Mutations in a minibinder against a Microbacterium M10 peptidase

The binder covered a patch of β-strands and adjoining loops, rich in tyrosines and edged by polar and charged side chains, on a peptidase M10 metallopeptidase domain-containing protein from Microbacterium. All structures and binding outcomes described here were predicted, and none was measured.

Target sequence: MTVNGERIDWLKKMATGQNIGYWIAPGNEYTTSIPNAVQKIMYPSGMSNPMVLWKTTVNSNSNMDFYQYYSSSSTEPVAKTTSHRKNASGNYYAMLPSDKDTYNWVYAEVRLNDYHMDGLTNTKREAVIVHEMLHGYGLRDLYNNANQASIMFGSVSGTATRLTSDANSILNAKY

Starting binder, 63 residues: MEKKLIENIEIFESKVKNVKYVAFKYSDNSVKEYKLKKEDGKWKLPPGQTLDPKEIKEVKKIL

A model of the two together, with the target as the first chain:
Amino acid sequence: MTVNGERIDWLKKMATGQNIGYWIAPGNEYTTSIPNAVQKIMYPSGMSNPMVLWKTTVNSNSNMDFYQYYSSSSTEPVAKTTSHRKNASGNYYAMLPSDKDTYNWVYAEVRLNDYHMDGLTNTKREAVIVHEMLHGYGLRDLYNNANQASIMFGSVSGTATRLTSDANSILNAKY
Amino acid sequence: MEKKLIENIEIFESKVKNVKYVAFKYSDNSVKEYKLKKEDGKWKLPPGQTLDPKEIKEVKKIL
Repeated sequence: MTVNGERIDWLKKMATGQNIGYWIAPGNEYTTSIPNAVQKIMYPSGMSNPMVLWKTTVNSNSNMDFYQYYSSSSTEPVAKTTSHRKNASGNYYAMLPSDKDTYNWVYAEVRLNDYHMDGLTNTKREAVIVHEMLHGYGLRDLYNNANQASIMFGSVSGTATRLTSDANSILNAKY
Repeated sequence: MEKKLIENIEIFESKVKNVKYVAFKYSDNSVKEYKLKKEDGKWKLPPGQTLDPKEIKEVKKIL
């Protein structure tokens, strides 16, 4: 699917993504912002989608895990999400971006860069977390300035503070 | 230059084989967490993470 000439989603998705557990690593500082972002995905104002997420303290019950990391490097993003497949032996392994047009996945690792996150308002932190969760569901970064209002705009200069209608349409189409 | 002290260090496993995480809790309640990968029998720090020398020293003791 495209928006303003940009491809907003991969061809594949998180295989069980409609109803998943999420887990927050012990010691993570964003214990309010992460649940708030989850609510913004499940209950977007003026829209609906089938997504159900529930918090678990049991890591084996989750398909989406939230970690933080620290990097002051100018080349490191505010946050990053890595999708994973499971092999026949039950071991998780990371996908390359191009794999997401070929294979579904079963697990998303979301890492929040504490160096950059600390400089954001609570509203913007929640928007970043929503953006990263949407990567876990199969959405791509957008870079054309015509898409600056999309939650999937790939820069902190994006203006969205919540799930936008383009991303919500993808969730309804994929799940 | 930060003047805060490491107060606690936690290690937790990943569901991804040969990956674990180390979290440094500081005296100001901030946390710096890092991903480690096991390669060729040794735990290594993937690129793109910025550790202080004191954090590197503590990671070596834990491995």

Each variant carried one mutation and was compared with the running best, which at first was the starting binder.

Variant 1. The mutation was E to K at position 10, in the binder's first strand, where the glutamate only grazed target P26. Predicted binding was unchanged. The lysine made no lasting contact with the target, which suggested that this position lay too far toward the margin for a charge reversal to matter. The mutation was not kept.

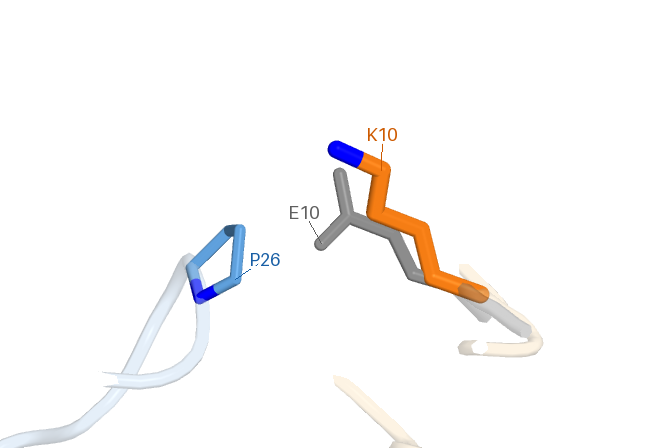
E to K at position 10 near target P26, with the old side chain in gray, the new one in orange and target residues in blue. Dashes in these pictures mark polar contacts in a single prediction; the text goes by what most predictions agree on, which may be fewer bonds.

Variant 2. E was changed to D at position 2, a binder loop residue with no regular target contact. Predicted affinity stayed about the same, and the running best stood. The shorter acid also found no partner. Binder V16 lost its contact with target Y92, without evident cost.

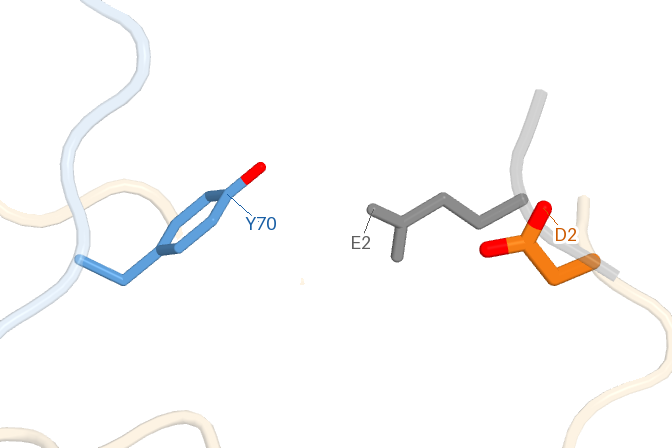
E to D at position 2, shown with target Y70.

Variant 3. The same non-contacting glutamate was mutated from E to Q at position 2. This variant came out level in the prediction and was set aside. Glutamine also stayed clear of the target, so neither the length nor the charge of this side chain appeared important.

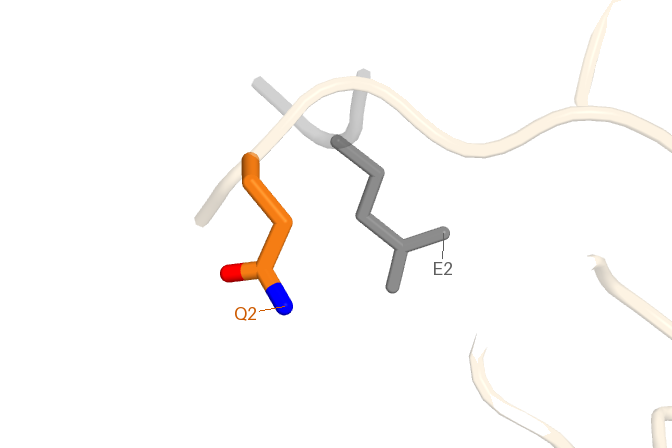
E to Q at position 2, with the old binder overlaid on the new pose and no target residue near enough to draw.

Variant 4. The mutation Y to Q at position 21 replaced a tyrosine in the binder's second strand that rested against target Y67 and hydrogen-bonded to target E109. Predicted binding was reduced, and the tyrosine stayed. The variant could not be placed reliably on the target. Glutamine can form hydrogen bonds but lacks a broad, flat ring, so the lost packing against Y67 was a plausible cause.

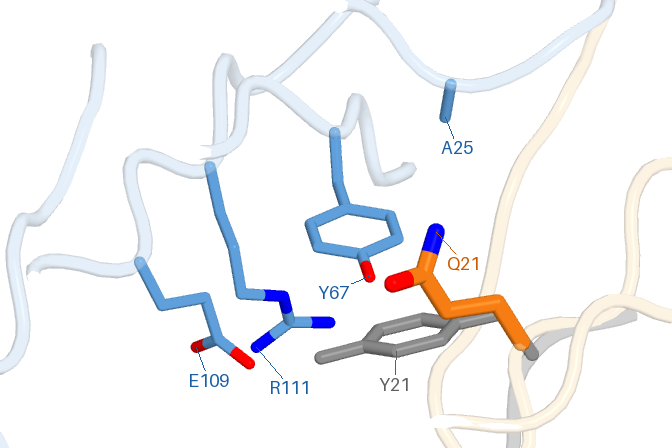
Y to Q at position 21, overlaid on the earlier design's pose, with target A25, Y67, E109 and R111.

Variant 5. Y to F at position 21 removed only the hydroxyl from the residue that touched target Y67 and E109. Predicted binding was essentially unchanged, and the mutation was not adopted. Phenylalanine kept the contact with Y67 while giving up the hydrogen bond to E109. This implied that the ring did most of the work.

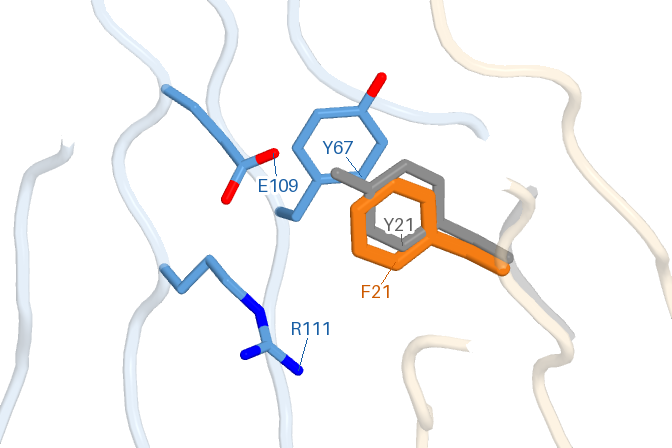
Y to F at position 21, with target Y67, E109 and R111.

Variant 6. Y to E at position 21 put an acid in place of the ring beside target Y67 and the hydroxyl bonded to target E109. The variant came out behind in the prediction and was dropped. Its binding mode was uncertain. Glutamate may have been repelled by E109, although the result with neutral glutamine suggested that losing the ring was sufficient.

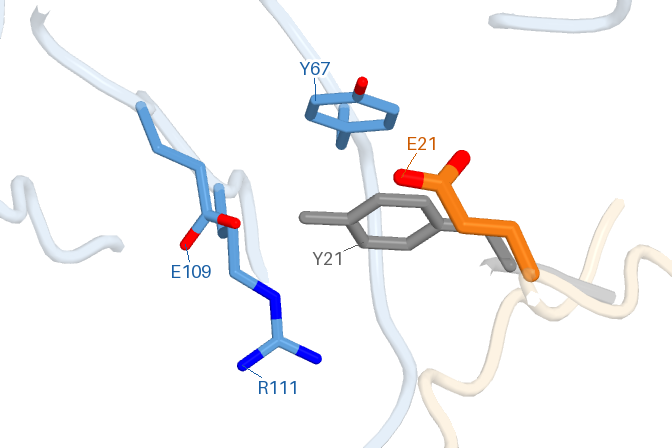
Y to E at position 21, overlaid on the earlier design's pose, with target Y67, E109 and R111.

Variant 7. V was changed to D at position 16, in a binder loop where the valine nestled against target H84, Y92 and Y107. Predicted affinity decreased, so the valine was retained. No dependable model of the complex emerged. A carboxylate among these rings would probably give up water without gaining the nonpolar contact that valine supplied.

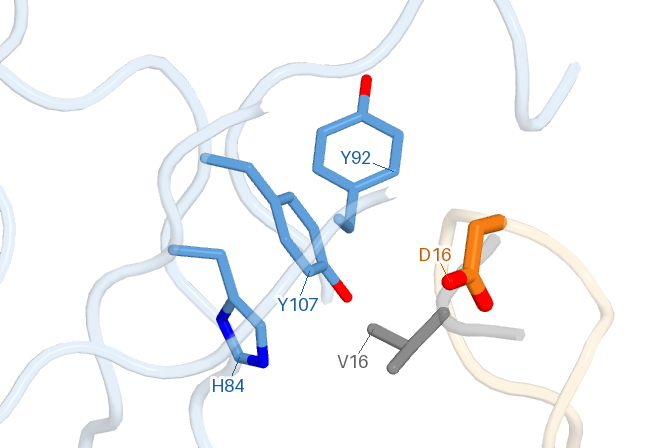
V to D at position 16, with target H84, Y92 and Y107.

Variant 8. The mutation was V to I at position 31, in the binder's third strand. The valine lay against target E29, and its backbone hydrogen-bonded to target E29 and Q68. Predicted binding was unchanged, as was the running best. Isoleucine touched both G27 and E29 and kept the backbone bond to E29, but not that to Q68. The extra carbon apparently offered no net benefit on this polar surface.

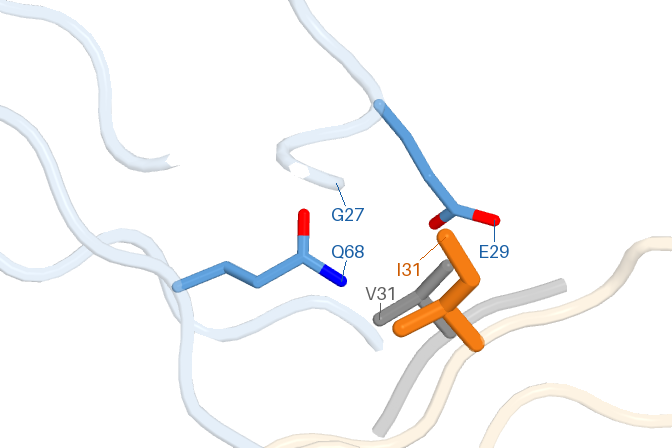
V to I at position 31, with target G27, E29 and Q68.

Variant 9. V to F at position 31 placed a ring where the valine had met target E29 and Q68. The variant finished about even in the prediction and was not carried forward. Phenylalanine contacted G27, E29 and Q68 and preserved the backbone bonds. As with isoleucine, a larger nonpolar side chain reached more of the target to no apparent advantage.

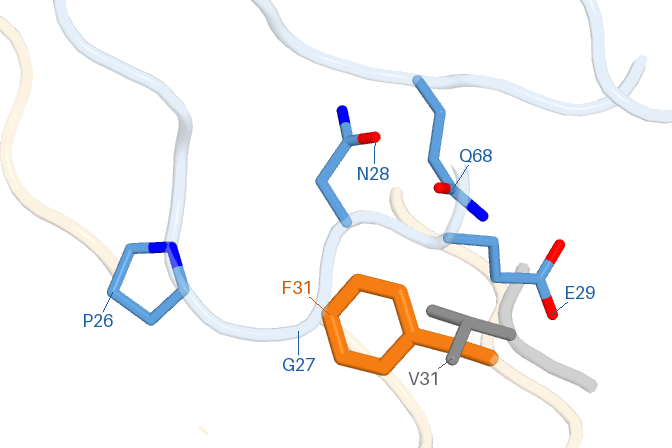
V to F at position 31, with target P26, G27, N28, E29 and Q68.

Variant 10. T was changed to S at position 50, in a binder loop. The threonine paired backbone to backbone with target Y70, touched and hydrogen-bonded to target S71, and bonded to the backbone of target S72. Predicted affinity held steady, and threonine remained. Serine kept the backbone pairing, lay against Y70 and S71, and exchanged the bond to S71 for a further bond to S72. Either small hydroxyl residue seemed to suit this serine-rich loop.

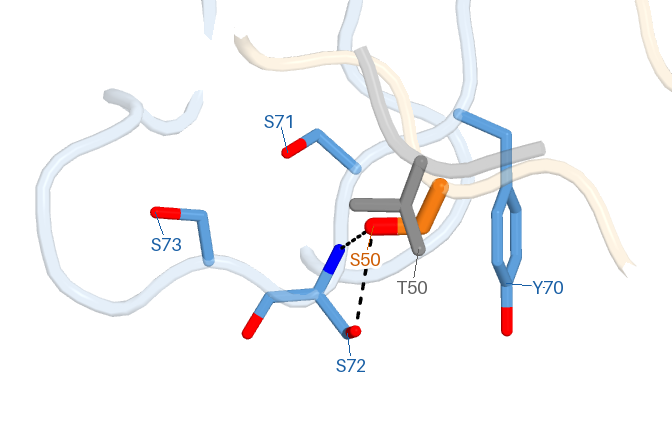
T to S at position 50, with target Y70, S71, S72 and S73.

Variant 11. F to P at position 12 replaced a ring in the binder's first strand that leaned on target A25 and Y67. The mutation was predicted to impair binding and was discarded. The prediction did not settle on a trustworthy arrangement. Proline lacks a backbone NH and restricts the chain's conformation, so it may have distorted the strand leading into the loop that bears binder K15 and V16.

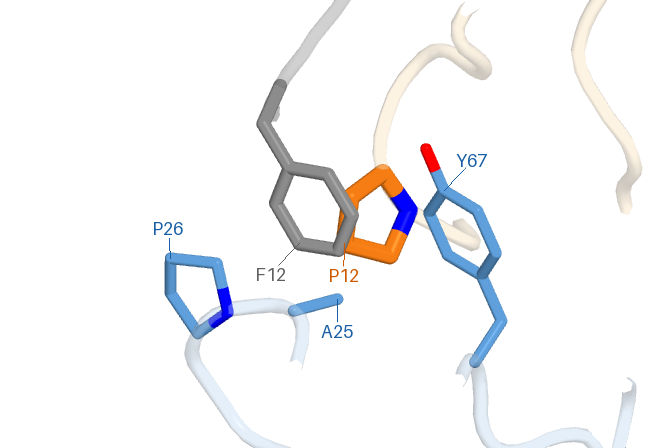
F to P at position 12, with target A25, P26 and Y67.

Variant 12. K was changed to A at position 15, in that binder loop. On the target, the lysine formed a salt bridge with D65, hydrogen-bonded to the S62 side chain and the backbones of N59 and S62, and lay along N59, Y92 and Y107. Predicted binding was reduced, and the lysine stayed. This complex was also poorly defined. Alanine has neither the charged tip nor the long nonpolar stem, and the mutation could not distinguish which loss mattered more.

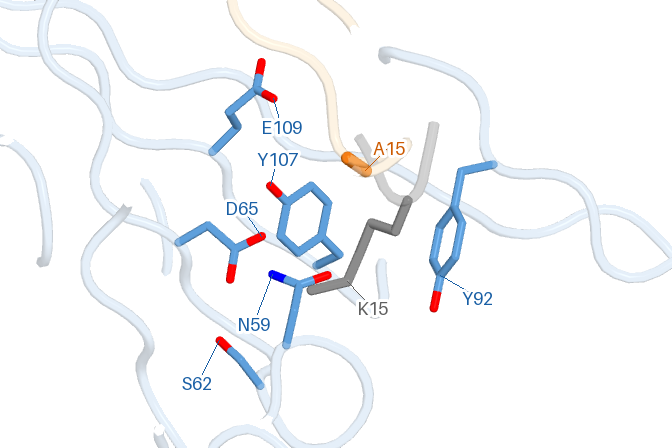
K to A at position 15, with target N59, S62, D65, Y92, Y107 and E109.

Variant 13. The mutation V to R at position 31 altered the valine that touched target E29 and made backbone bonds to target E29 and Q68. Predicted affinity increased greatly, and this variant became the running best. Arginine lay over target G27 and hydrogen-bonded to the backbones of P26 and G27, in place of the valine's contacts. Its long reach and hydrogen-bond donors probably suited the loop's carbonyl oxygens, which the nonpolar side chains could not satisfy.

The wider interface also shifted. Binder K15 added a hydrogen bond to target N59, while binder E33 left target Y67, binder Q49 lost its bond to target R111, and binder T50 lost its backbone pairing with target Y70.

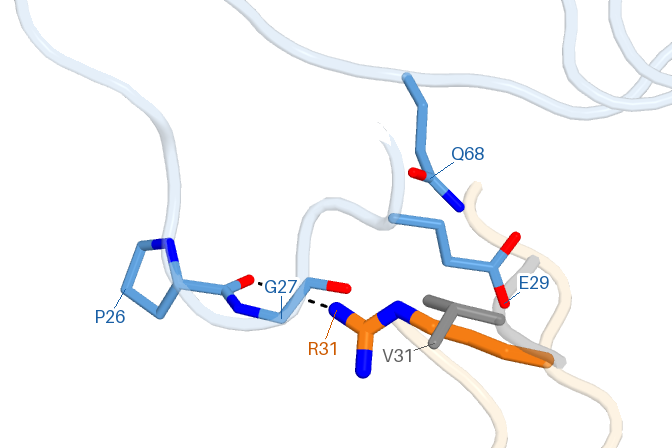
V to R at position 31, with target P26, G27, E29 and Q68.

Variant 14. E was changed to F at position 33, in the binder's third strand, where the glutamate touched target Q68 and paired backbone to backbone with target Y70. The variant came out far behind in the prediction and was dropped. Phenylalanine kept the pairing and contacted target G27, Q68 and Y69. However, binder R31 lost its bond to P26 and its packing against G27, and binder F12 moved from target Y67 toward P26. The ring had probably crowded the arginine away from the loop.

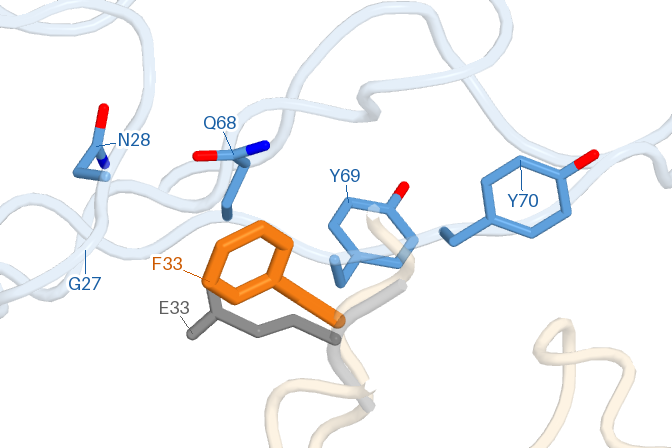
E to F at position 33, with target G27, N28, Q68, Y69 and Y70.

Variant 15. F to I at position 12 exchanged the ring against target A25 and Y67 for a smaller, branched side chain. Predicted binding was greatly improved, and the variant, which retained R31, became the running best. Isoleucine only brushed target W23, A25, P26 and Y67, so its own contacts did not explain the gain. Elsewhere, binder E13 gained a backbone hydrogen bond to Y67, and binder T50 recovered its pairing with target Y70 and touched S71, while binder K15 lost its added bond to N59. A compact, strand-favoring residue may have let the binder seat better, without the backbone penalty of proline.

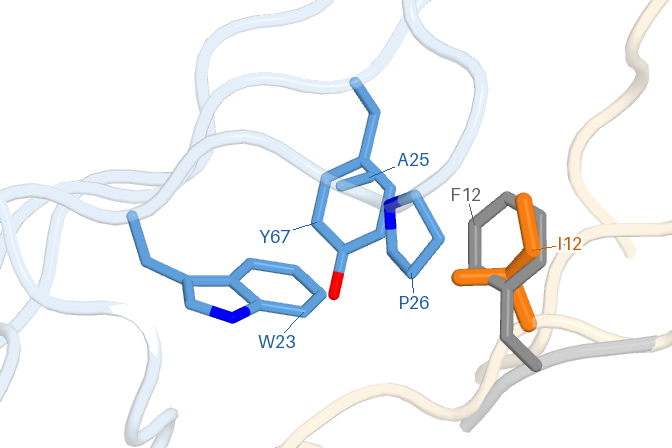
F to I at position 12, with target W23, A25, P26 and Y67.

Variant 16. R to S at position 31 shortened the side chain that covered target G27 and bonded to the backbones of P26 and G27. Predicted affinity decreased sharply, and arginine was retained. Serine kept only a bond to the G27 backbone, and binder V16 lost contact with target Y92 and Y107. New contacts from binder I12, E13 and Y21 to target P26, N59 and R111, respectively, did not compensate. A short hydrogen-bond donor appeared insufficient here.

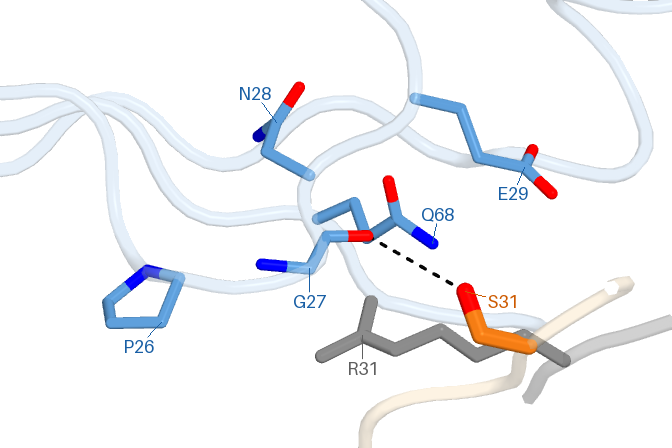
R to S at position 31, with target P26, G27, N28, E29 and Q68.

Variant 17. Y was changed to R at position 21, again replacing the tyrosine that rested against target Y67 and bonded to target E109. The mutation was predicted to impair binding and was not kept. Arginine touched both residues and formed a salt bridge with E109, but brought its positive charge close to target R111. Binder I12 and E13 gained contacts, while binder V16 came away from target H84, Y92 and Y107. Repulsion and the displaced valine may have outweighed the salt bridge, and, like glutamine and glutamate, arginine lacked the aromatic ring.

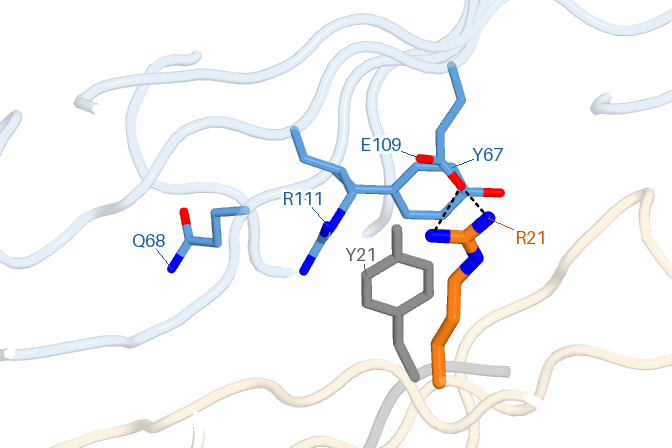
Y to R at position 21, with target Y67, Q68, E109 and R111.

Variant 18. E to Q at position 33 neutralized the residue that touched target Q68 and paired with the backbone of target Y70. Predicted binding was unchanged, and the running best stood. Glutamine kept both contacts and took over the hydrogen bonds to the target P26 and G27 backbones from binder R31, while binder T50 gained contact with Y70. The loop thus seemed to have exchanged one donor for another, with arginine still lying over G27.

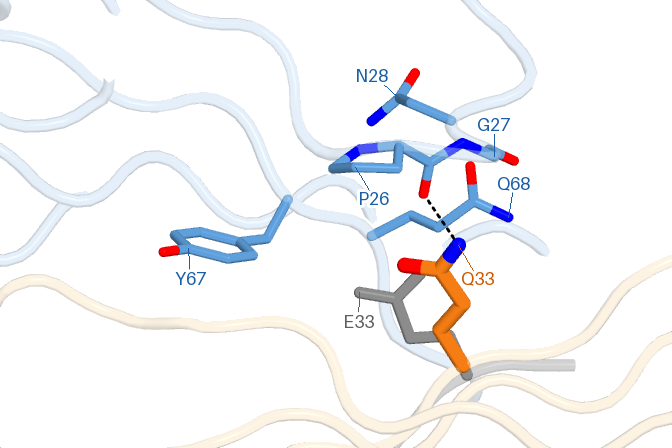
E to Q at position 33, with target P26, G27, N28, Y67 and Q68.

The best design overall was variant 15, which combined V to R at position 31 with F to I at position 12. It came out far ahead of the starting binder in the prediction, and its interface was modelled with confidence.

Final binder: MEKKLIENIEIIESKVKNVKYVAFKYSDNSRKEYKLKKEDGKWKLPPGQTLDPKEIKEVKKIL

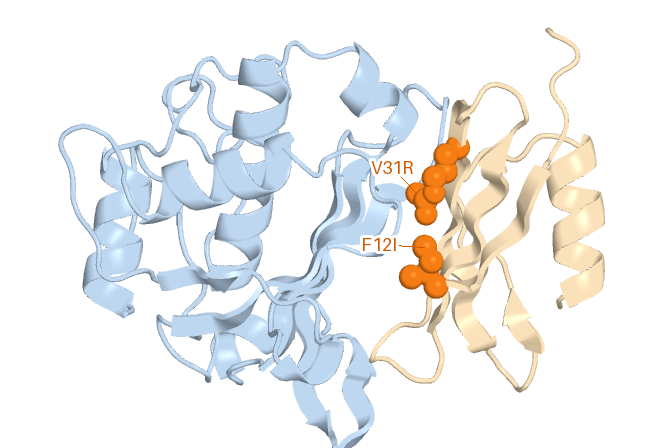
The whole final complex, with the target in pale blue, the binder in pale orange and the side chains that differ from the start as orange spheres.

For this target, the predictions favored an interface carried by binder positions 15, 16, 21 and 31. They favored lysine at 15 to reach target D65 and the neighboring hydrogen-bond acceptors, a nonpolar residue such as valine at 16 among target H84, Y92 and Y107, and an aromatic ring at 21 against target Y67, with the hydroxyl optional. At 31 they favored arginine, long enough to cover target G27 and bond to the loop backbone.

Around these anchors, the predictions preferred compact isoleucine to phenylalanine at binder position 12. They accepted glutamate or glutamine at 33 and threonine or serine at 50, both positions pairing with the backbone of target Y70, and were indifferent to the mutations tried at 2 and 10. They disfavored proline at 12, truncation at 15 or 31, an acid at 16, polar or charged replacements for the ring at 21, and a bulky ring at 33 beside the arginine.